# Minibinder design against a Staphylothermus PaREP1 family protein

A histidine at the end of a helix marks this site on the target, a PaREP1 family protein from Staphylothermus. Beside it lie an isoleucine-rich loop and a largely nonpolar helical face. All structures and outcomes here came from prediction and may not match real binding.

Target sequence: MPKIIKNIDKIIHHLRLALGKMEVARNAYKKHKQTRGLDMLTIVSALHGIPINHAILAEIYISSSNKEIDKSIKLLSKLEKNLLKNNQALHARYRKDLLELMNLMQLARNTSSIEEKYEIISRTISELSEFRNALEKYNI

Starting binder: NSHMSPKKQRQAAEFHRALERWVDDLPDPEKAKRSFKKLRKAARDVFDDDPVAVNIFLDAPQEAAQ

Co-folded model of the target and the binder:
């Protein structure tokens, strides 16, 4: 199963990028709250009429995290289609696991709370890692 | 000069797009280098070549990434 393991690792990679971007978003939002919006970025941007601050930076990182989650969803969908085509018995055996992983990714995509989104992405990575370990037993 | 003219609105939009692009590109060092140059240019445009404002801005998203 080298190809399916490679595809799972690619999905995990994008979810780890999404997770890192959520951590950066958390830090930016924390900066905004700690300064109560009176930081130098907010001040110089307002003086130049530019709508940027640390909260807006956080939203940009969240949006970029969502793009990584979207890539993960697309890759998981491709992985499922390939598994169904090439090994129907193995697909049937893991159909519920694949559905749960897709539901977690979509939940992460649609969650607006930074902390909840971070936790859902982390859980998805953990469950993907368990799925990967289970599949390493097969030569197919 | 401090008013949001149509030109400044366009520059602000380009600035935001350049920032989004750079954030998307961060995992790829070669893409990030290219998009950072564009972000720096867009920042100079929207901050009227004020080097203090440009530097304050360019430090902020990098600080958050630490």
């Amino acid at each position: 199963m080298p190809k399916i393991i490679k595809n799972i690792d690619k999905i995990i990679h994008h979810l780890r990028l999404a997770l890192g971007k959520m951590e950066v978003a958390r830090n930016a939002y924390k900066k905004h709250k700690q300064t109560r919006g009176l930081d130098m970025l907010t001040i110089v941007s307002a003086l130049h009429g530019i709508p940027i601050n640390h909260a807006i930076l956080a939203e940009i990182y969240i949006s970029s995290s969502n793009k990584e989650i979207d890539k993960s969803i697309k890759l998981l969908s491709k992985l499922e289609k390939n598994l169904l085509k090439n090994n129907q018995a193995l697909h049937a055996r893991y159909r519920k696991d694949l559905l749960e992983l897709m539901n977690l990714m979509q939940l992460a995509r649609n969650t607006s709370s930074i902390e909840e989104k971070y936790e859902i992405i982390s859980r998805t990575i953990s469950e993907l890692s368990e799925f990967r370990n289970a599949l390493e037993k097969y030569n197919i | 000069n401090s008013h949001m003219s149509p030109k400044k609105q366009r520059q602000a939009a380009e600035f935001h797009r350049a920032l989004e692009r750079w954030v998307d590109d961060l995992p790829d060092p070669e893409k990030a280098k290219r998009s950072f140059k564009k972000l720096r240019k867009a920042a100079r445009d929207v901050f009227d070549d004020d080097p203090v404002a440009v530097n304050i801005f360019l430090d902020a998203p990098q600080e958050a990434a630490q």

The binder had 66 residues and three helices. Helix 1 lay across target I50, I52, L57, I60 and Y61. The end of helix 2 and the following loop met the histidine, target H48, while helix 3 covered target M40, L41 and V44. Each trial made two substitutions in the parent, the best design up to that point.

Trial 1. V46L and A53Y enlarged two binder residues: V46 in helix 2, which touched target I50, and A53 in helix 3, which touched target V44. Against the parent, the variant lost heavily on predicted affinity. No reliable complex emerged, perhaps because the larger side chains lacked room.

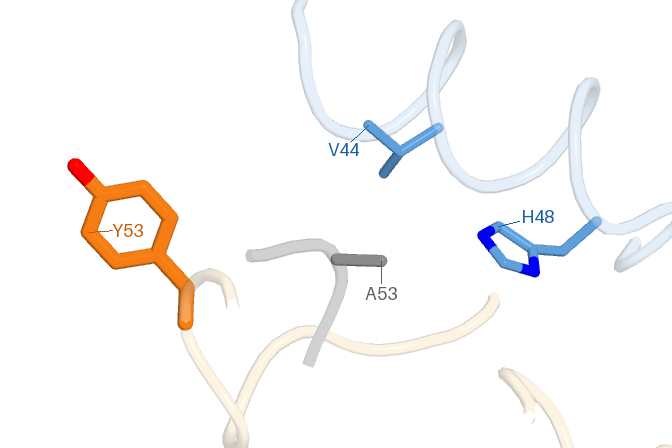
A53Y near target V44 and H48, with the variant laid onto the parent's pose (old side chain gray, new orange, target residues blue). In every panel, a dashed line is a polar contact in that particular model; the text goes by what most predictions agree on, which may be fewer bonds.

Trial 2. A53V and A60I put branched side chains in place of helix 3 alanines that rested on target V44 and L41, respectively. The pair made a much poorer binder in the prediction, with no dependable pose. Such residues are bulkier and less helix-friendly than alanine, and either property could have mattered.

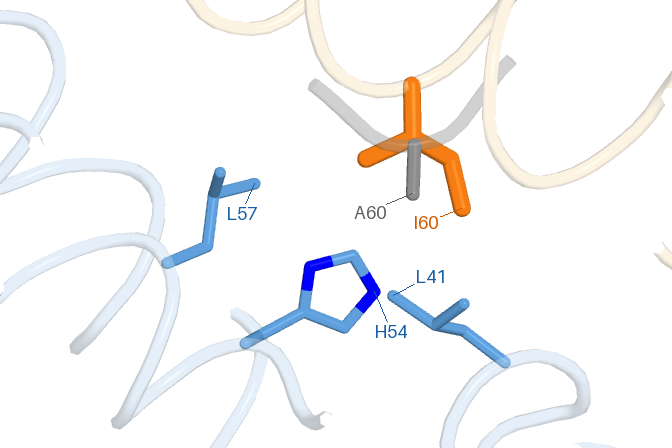
A60I beside target L41, H54 and L57.

Trial 3. V46R and A53I revisited the contacts with target I50 and V44. The variant was expected to be far less able to bind, and its placement was uncertain. Every enlargement of binder A53 had now fared badly, suggesting a tight fit, although none was tested alone.

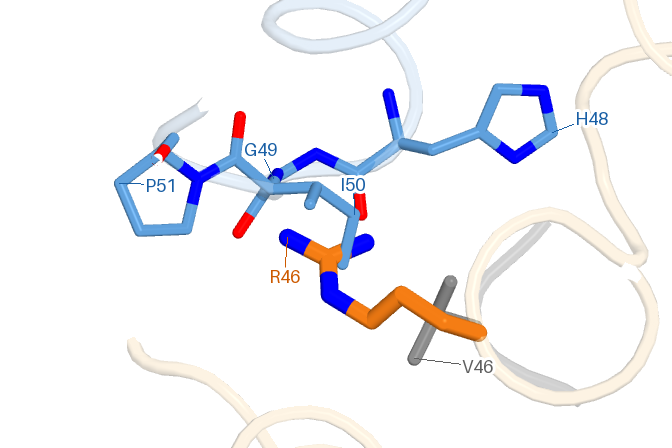
V46R near target H48, G49, I50 and P51, with the variant laid onto the parent's pose.

Trial 4. F47L replaced a helix 2 ring lying against target S45 and H48, and A65T altered a helix 3 contact with target V24. Together they greatly weakened modelled binding. L47 touched target H48 and I50, and T65 met target Y61. Binder F57 gained contacts around target S45, but binder D48 and D50 lost their hydrogen bonds to H48, a plausible cost of the repacking.

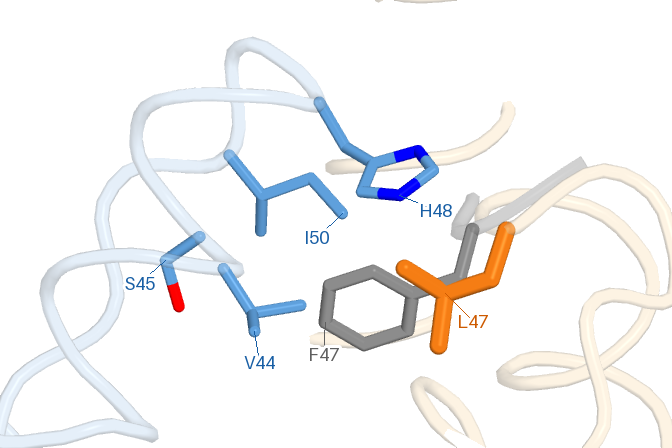
F47L among target V44, S45, H48 and I50.

Trial 5. E20W and W22M changed helix 1, where E20 leaned on target I60 and W22 only grazed target Y61. The variant fell far behind the parent on computed affinity and could not be placed with confidence. W22 may have supported the binder's own fold, though the contacts could not show this.

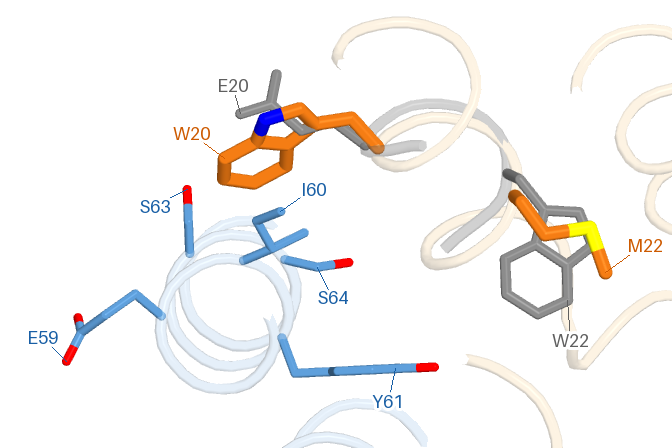
E20W and W22M near target E59, I60, Y61, S63 and S64.

Trial 6. K8V shortened a helix 1 lysine that brushed target H48 and I50, while I56M replaced the helix 3 residue covering target M40, L41 and V44. The result was predicted to be a far poorer binder, without a convincing pose. Flexible methionine may have filled that nonpolar patch less well, but K8V could equally have been responsible.

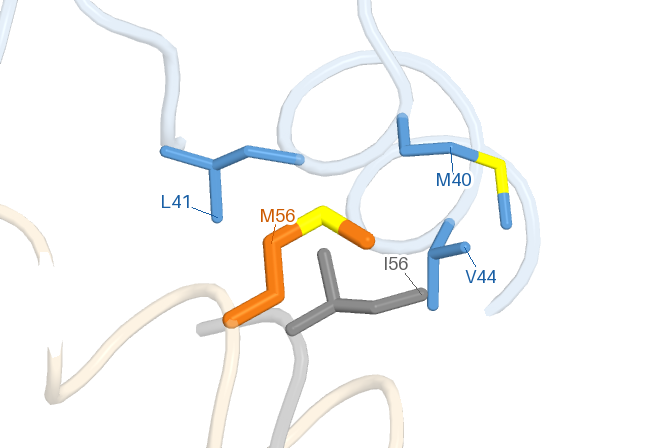
I56M against target M40, L41 and V44.

Trial 7. D24H replaced a helix 1 aspartate that hydrogen-bonded to target S64 and formed a salt bridge with target K67. Q66T changed the last residue, which skimmed target N27. The model left this variant much less able to bind. H24 kept the hydrogen bond and still touched K67, while T66 made no lasting contact. The salt bridge was gone, the likeliest cause since histidine lacks a negative charge.

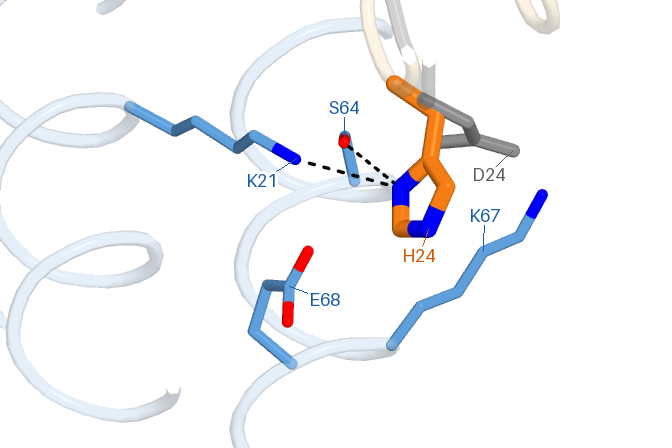
D24H with target K21, S64, K67 and E68.

Trial 8. K8R kept the charge of the lysine near target H48 and I50, and F47M removed the ring against target S45 and H48. Predicted binding weakened sharply. With no trustworthy pose, the contacts offered no explanation.

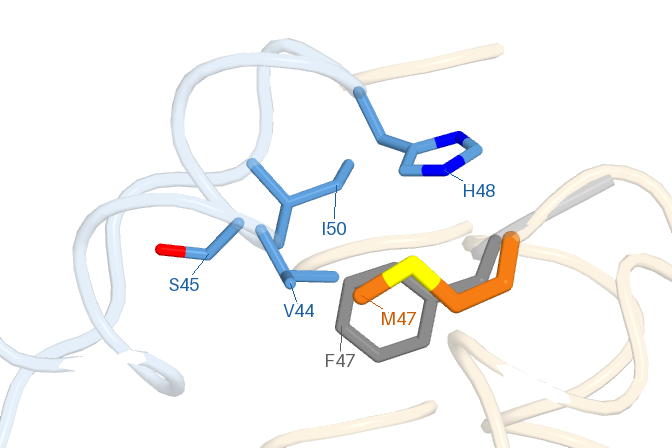
F47M near target V44, S45, H48 and I50.

Trial 9. P27G removed a loop proline resting on target L17 and K21, and A64E lengthened a helix 3 residue that scarcely reached target V24, N27 and A28. The variant won on predicted affinity and became the parent. G27 only grazed L17, but E64 lay against A28 and hydrogen-bonded to target H54. Binder V23 gained a backbone hydrogen bond to target K21, while binder A60 and A65 loosened their contacts. A more flexible loop, the glutamate's reach, or both may have helped.

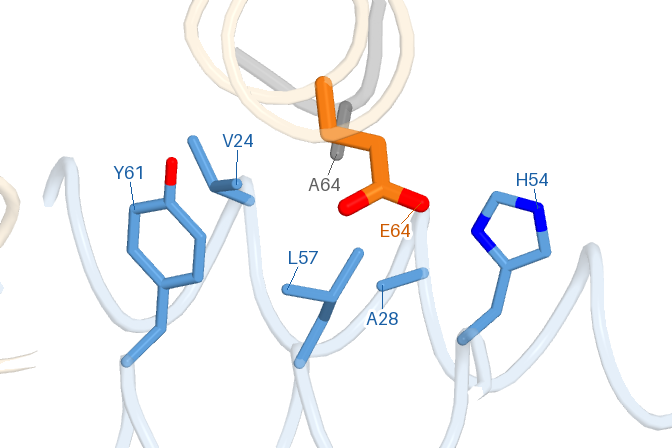
A64E among target V24, A28, H54, L57 and Y61.

Trial 10. A60R and A65L enlarged helix 3 alanines, the first now lightly touching target L41, H54 and L57, the second target V24 and Y61. They made a poorer binder in the model. Neither new side chain held a contact, and binder D48 lost its hydrogen bond to target H48. Binder F15 and F47 also lost packing, suggesting that the added bulk shifted the interface.

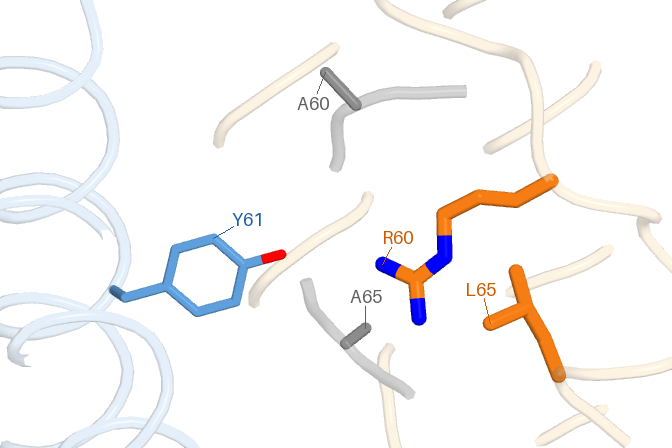
A60R and A65L with target Y61, the parent laid onto the variant's pose.

Trial 11. F15E put a charge on the helix 1 residue covering target I50 and I52, and D24E lengthened the partner of target S64 and K67. The variant was expected to be far less able to bind and had no reliable pose. Burying a carboxylate against isoleucines was probably costly, although D24E was not tested separately.

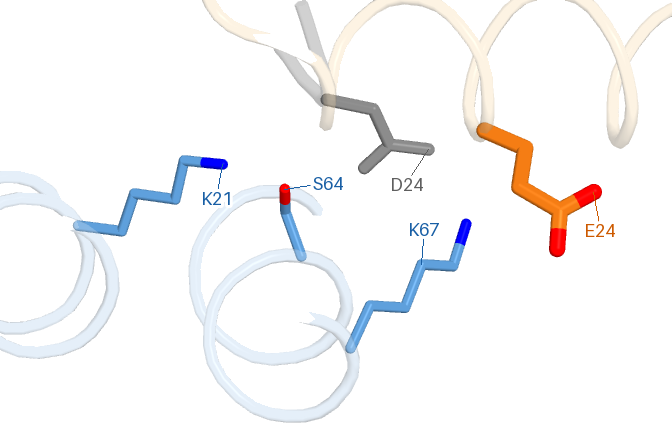
D24E near target K21, S64 and K67, with the variant laid onto the parent's pose.

Trial 12. F47V shrank the residue then touching target V44, S45 and H48, and A65L enlarged the alanine near target V24 and Y61. Computed binding weakened. V47 retained only H48, and L65 met Y61. As in trial 4, binder F57 picked up contacts while binder D48 and D50 lost their hydrogen bonds to H48. Both trials changed positions 47 and 65, so either could have driven this rearrangement.

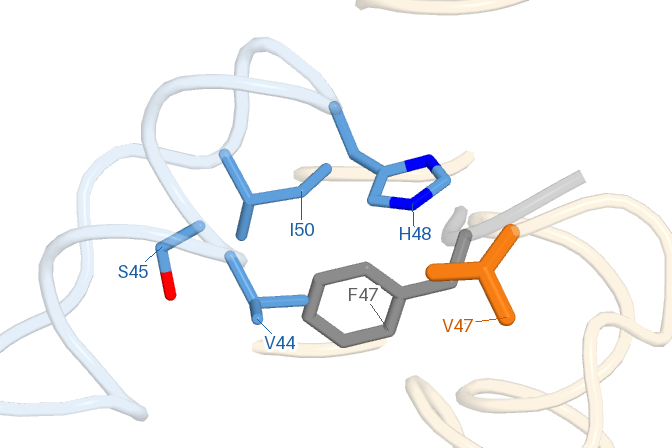
F47V beside target V44, S45, H48 and I50.

Trial 13. F47S removed the same ring, and D50Y replaced a loop aspartate hydrogen-bonded to target H48. The variant lost by a wide margin on predicted affinity, with no credible pose. Changing two of the histidine's partners at once probably removed both nonpolar cover and a polar anchor.

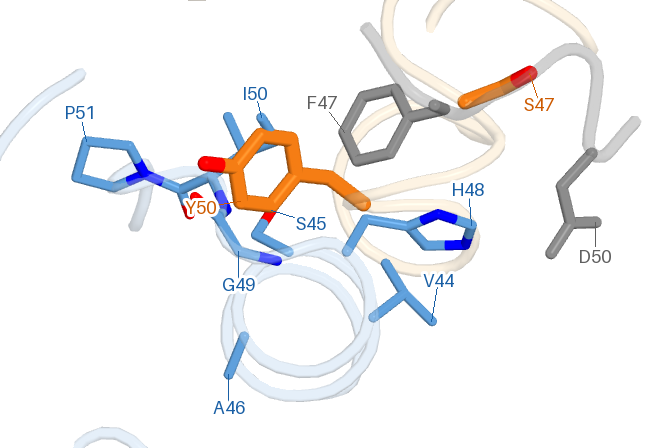
D50Y and F47S around target S45, H48 and I50, with the variant laid onto the parent's pose.

Trial 14. V46A trimmed the contact with target I50. P61I replaced a helix 3 proline that, in the starting design, touched target L57 and made a backbone hydrogen bond to target Y61. The pair gave a better predicted binder and was carried forward. A46 still touched I50, I61 kept L57 without the bond to Y61, and binder K8 gained a hydrogen bond to the backbone of target H48. Alanine may have allowed a closer approach, or removing proline may have steadied the helix.

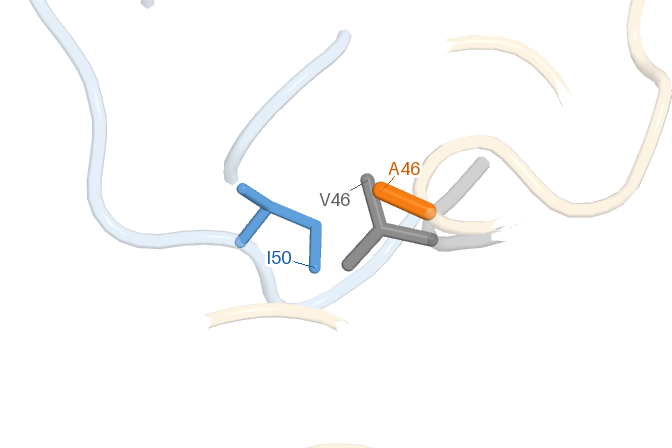
V46A against target I50.

Trial 15. H3N changed a binder loop residue with no stable contact, and E64A removed the glutamate touching target A28 and H54. The variant was predicted to be about as able to bind, so the parent stayed. N3 remained unengaged, and A64 merely brushed target V24 and L57. The bond to H54 thus seemed dispensable here, hinting that P27G had contributed in trial 9.

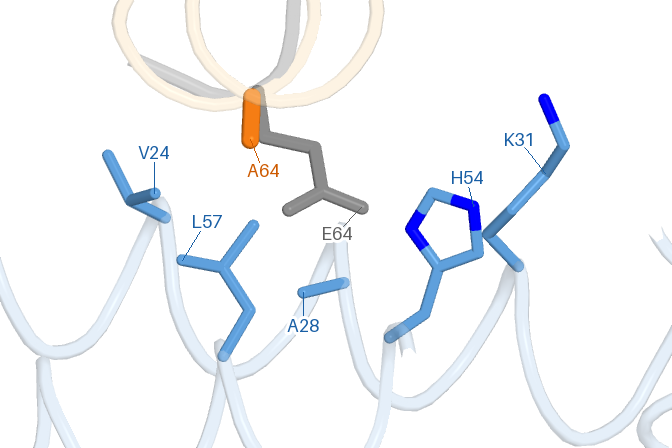
E64A near target V24, A28, K31, H54 and L57.

Trial 16. E20W altered the contact with target I60, and F47L replaced the ring then touching target S45, H48 and I50. Modelled binding stayed about the same, and the parent was kept. W20 reached target I60 and S63, while L47 held only H48, including a backbone hydrogen bond. Binder E64 gained contacts with target N27, but binder H16 and L26 lost theirs with target P51 and Y61. Gains may have offset losses. Both substitutions had appeared in much poorer variants, so their effects seemed to depend on context.

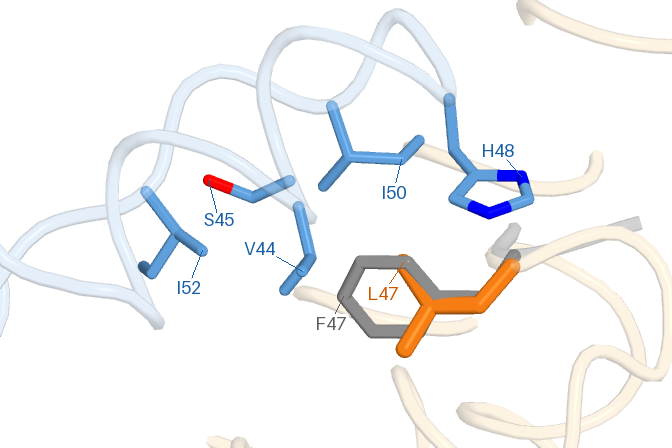
F47L beside target V44, S45, H48, I50 and I52.

The best design came from trial 14 and carried P27G, V46A, P61I and A64E. Its predicted binding was far better than the start's, with a confidently modelled interface.

Final binder: NSHMSPKKQRQAAEFHRALERWVDDLGDPEKAKRSFKKLRKAARDAFDDDPVAVNIFLDAIQEEAQ

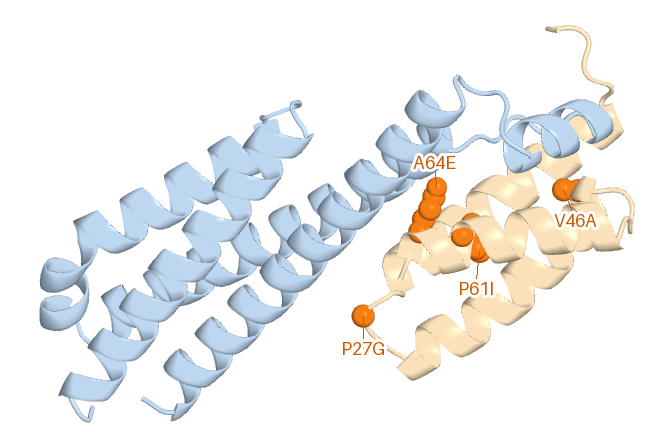
The final complex, with the target pale blue, the binder pale orange and side chains that differ from the start as orange spheres.

Overall, the predictions favored close nonpolar packing held by a few polar anchors. Target H48 was best served by binder D48 and D50 as hydrogen-bond partners, with F47 as cover and K8 reaching its backbone; leucine at 47 was tolerated in only one setting. Target S64 and K67 favored the short, acidic D24. Nonpolar binder residues carried the rest: F15 on target I50 and I52, L19, V23 and I61 across target L57, I60 and Y61, and I56 and F57 on target M40, L41 and V44. Alanine suited binder positions 46, 53, 60 and 65, and glycine suited 27, while 64 accepted glutamate or alanine. With the caution that every substitution came in a pair, the predictions argued against enlarging those four alanines, placing charge against the target's isoleucines, or giving up the aspartates at target H48 and K67.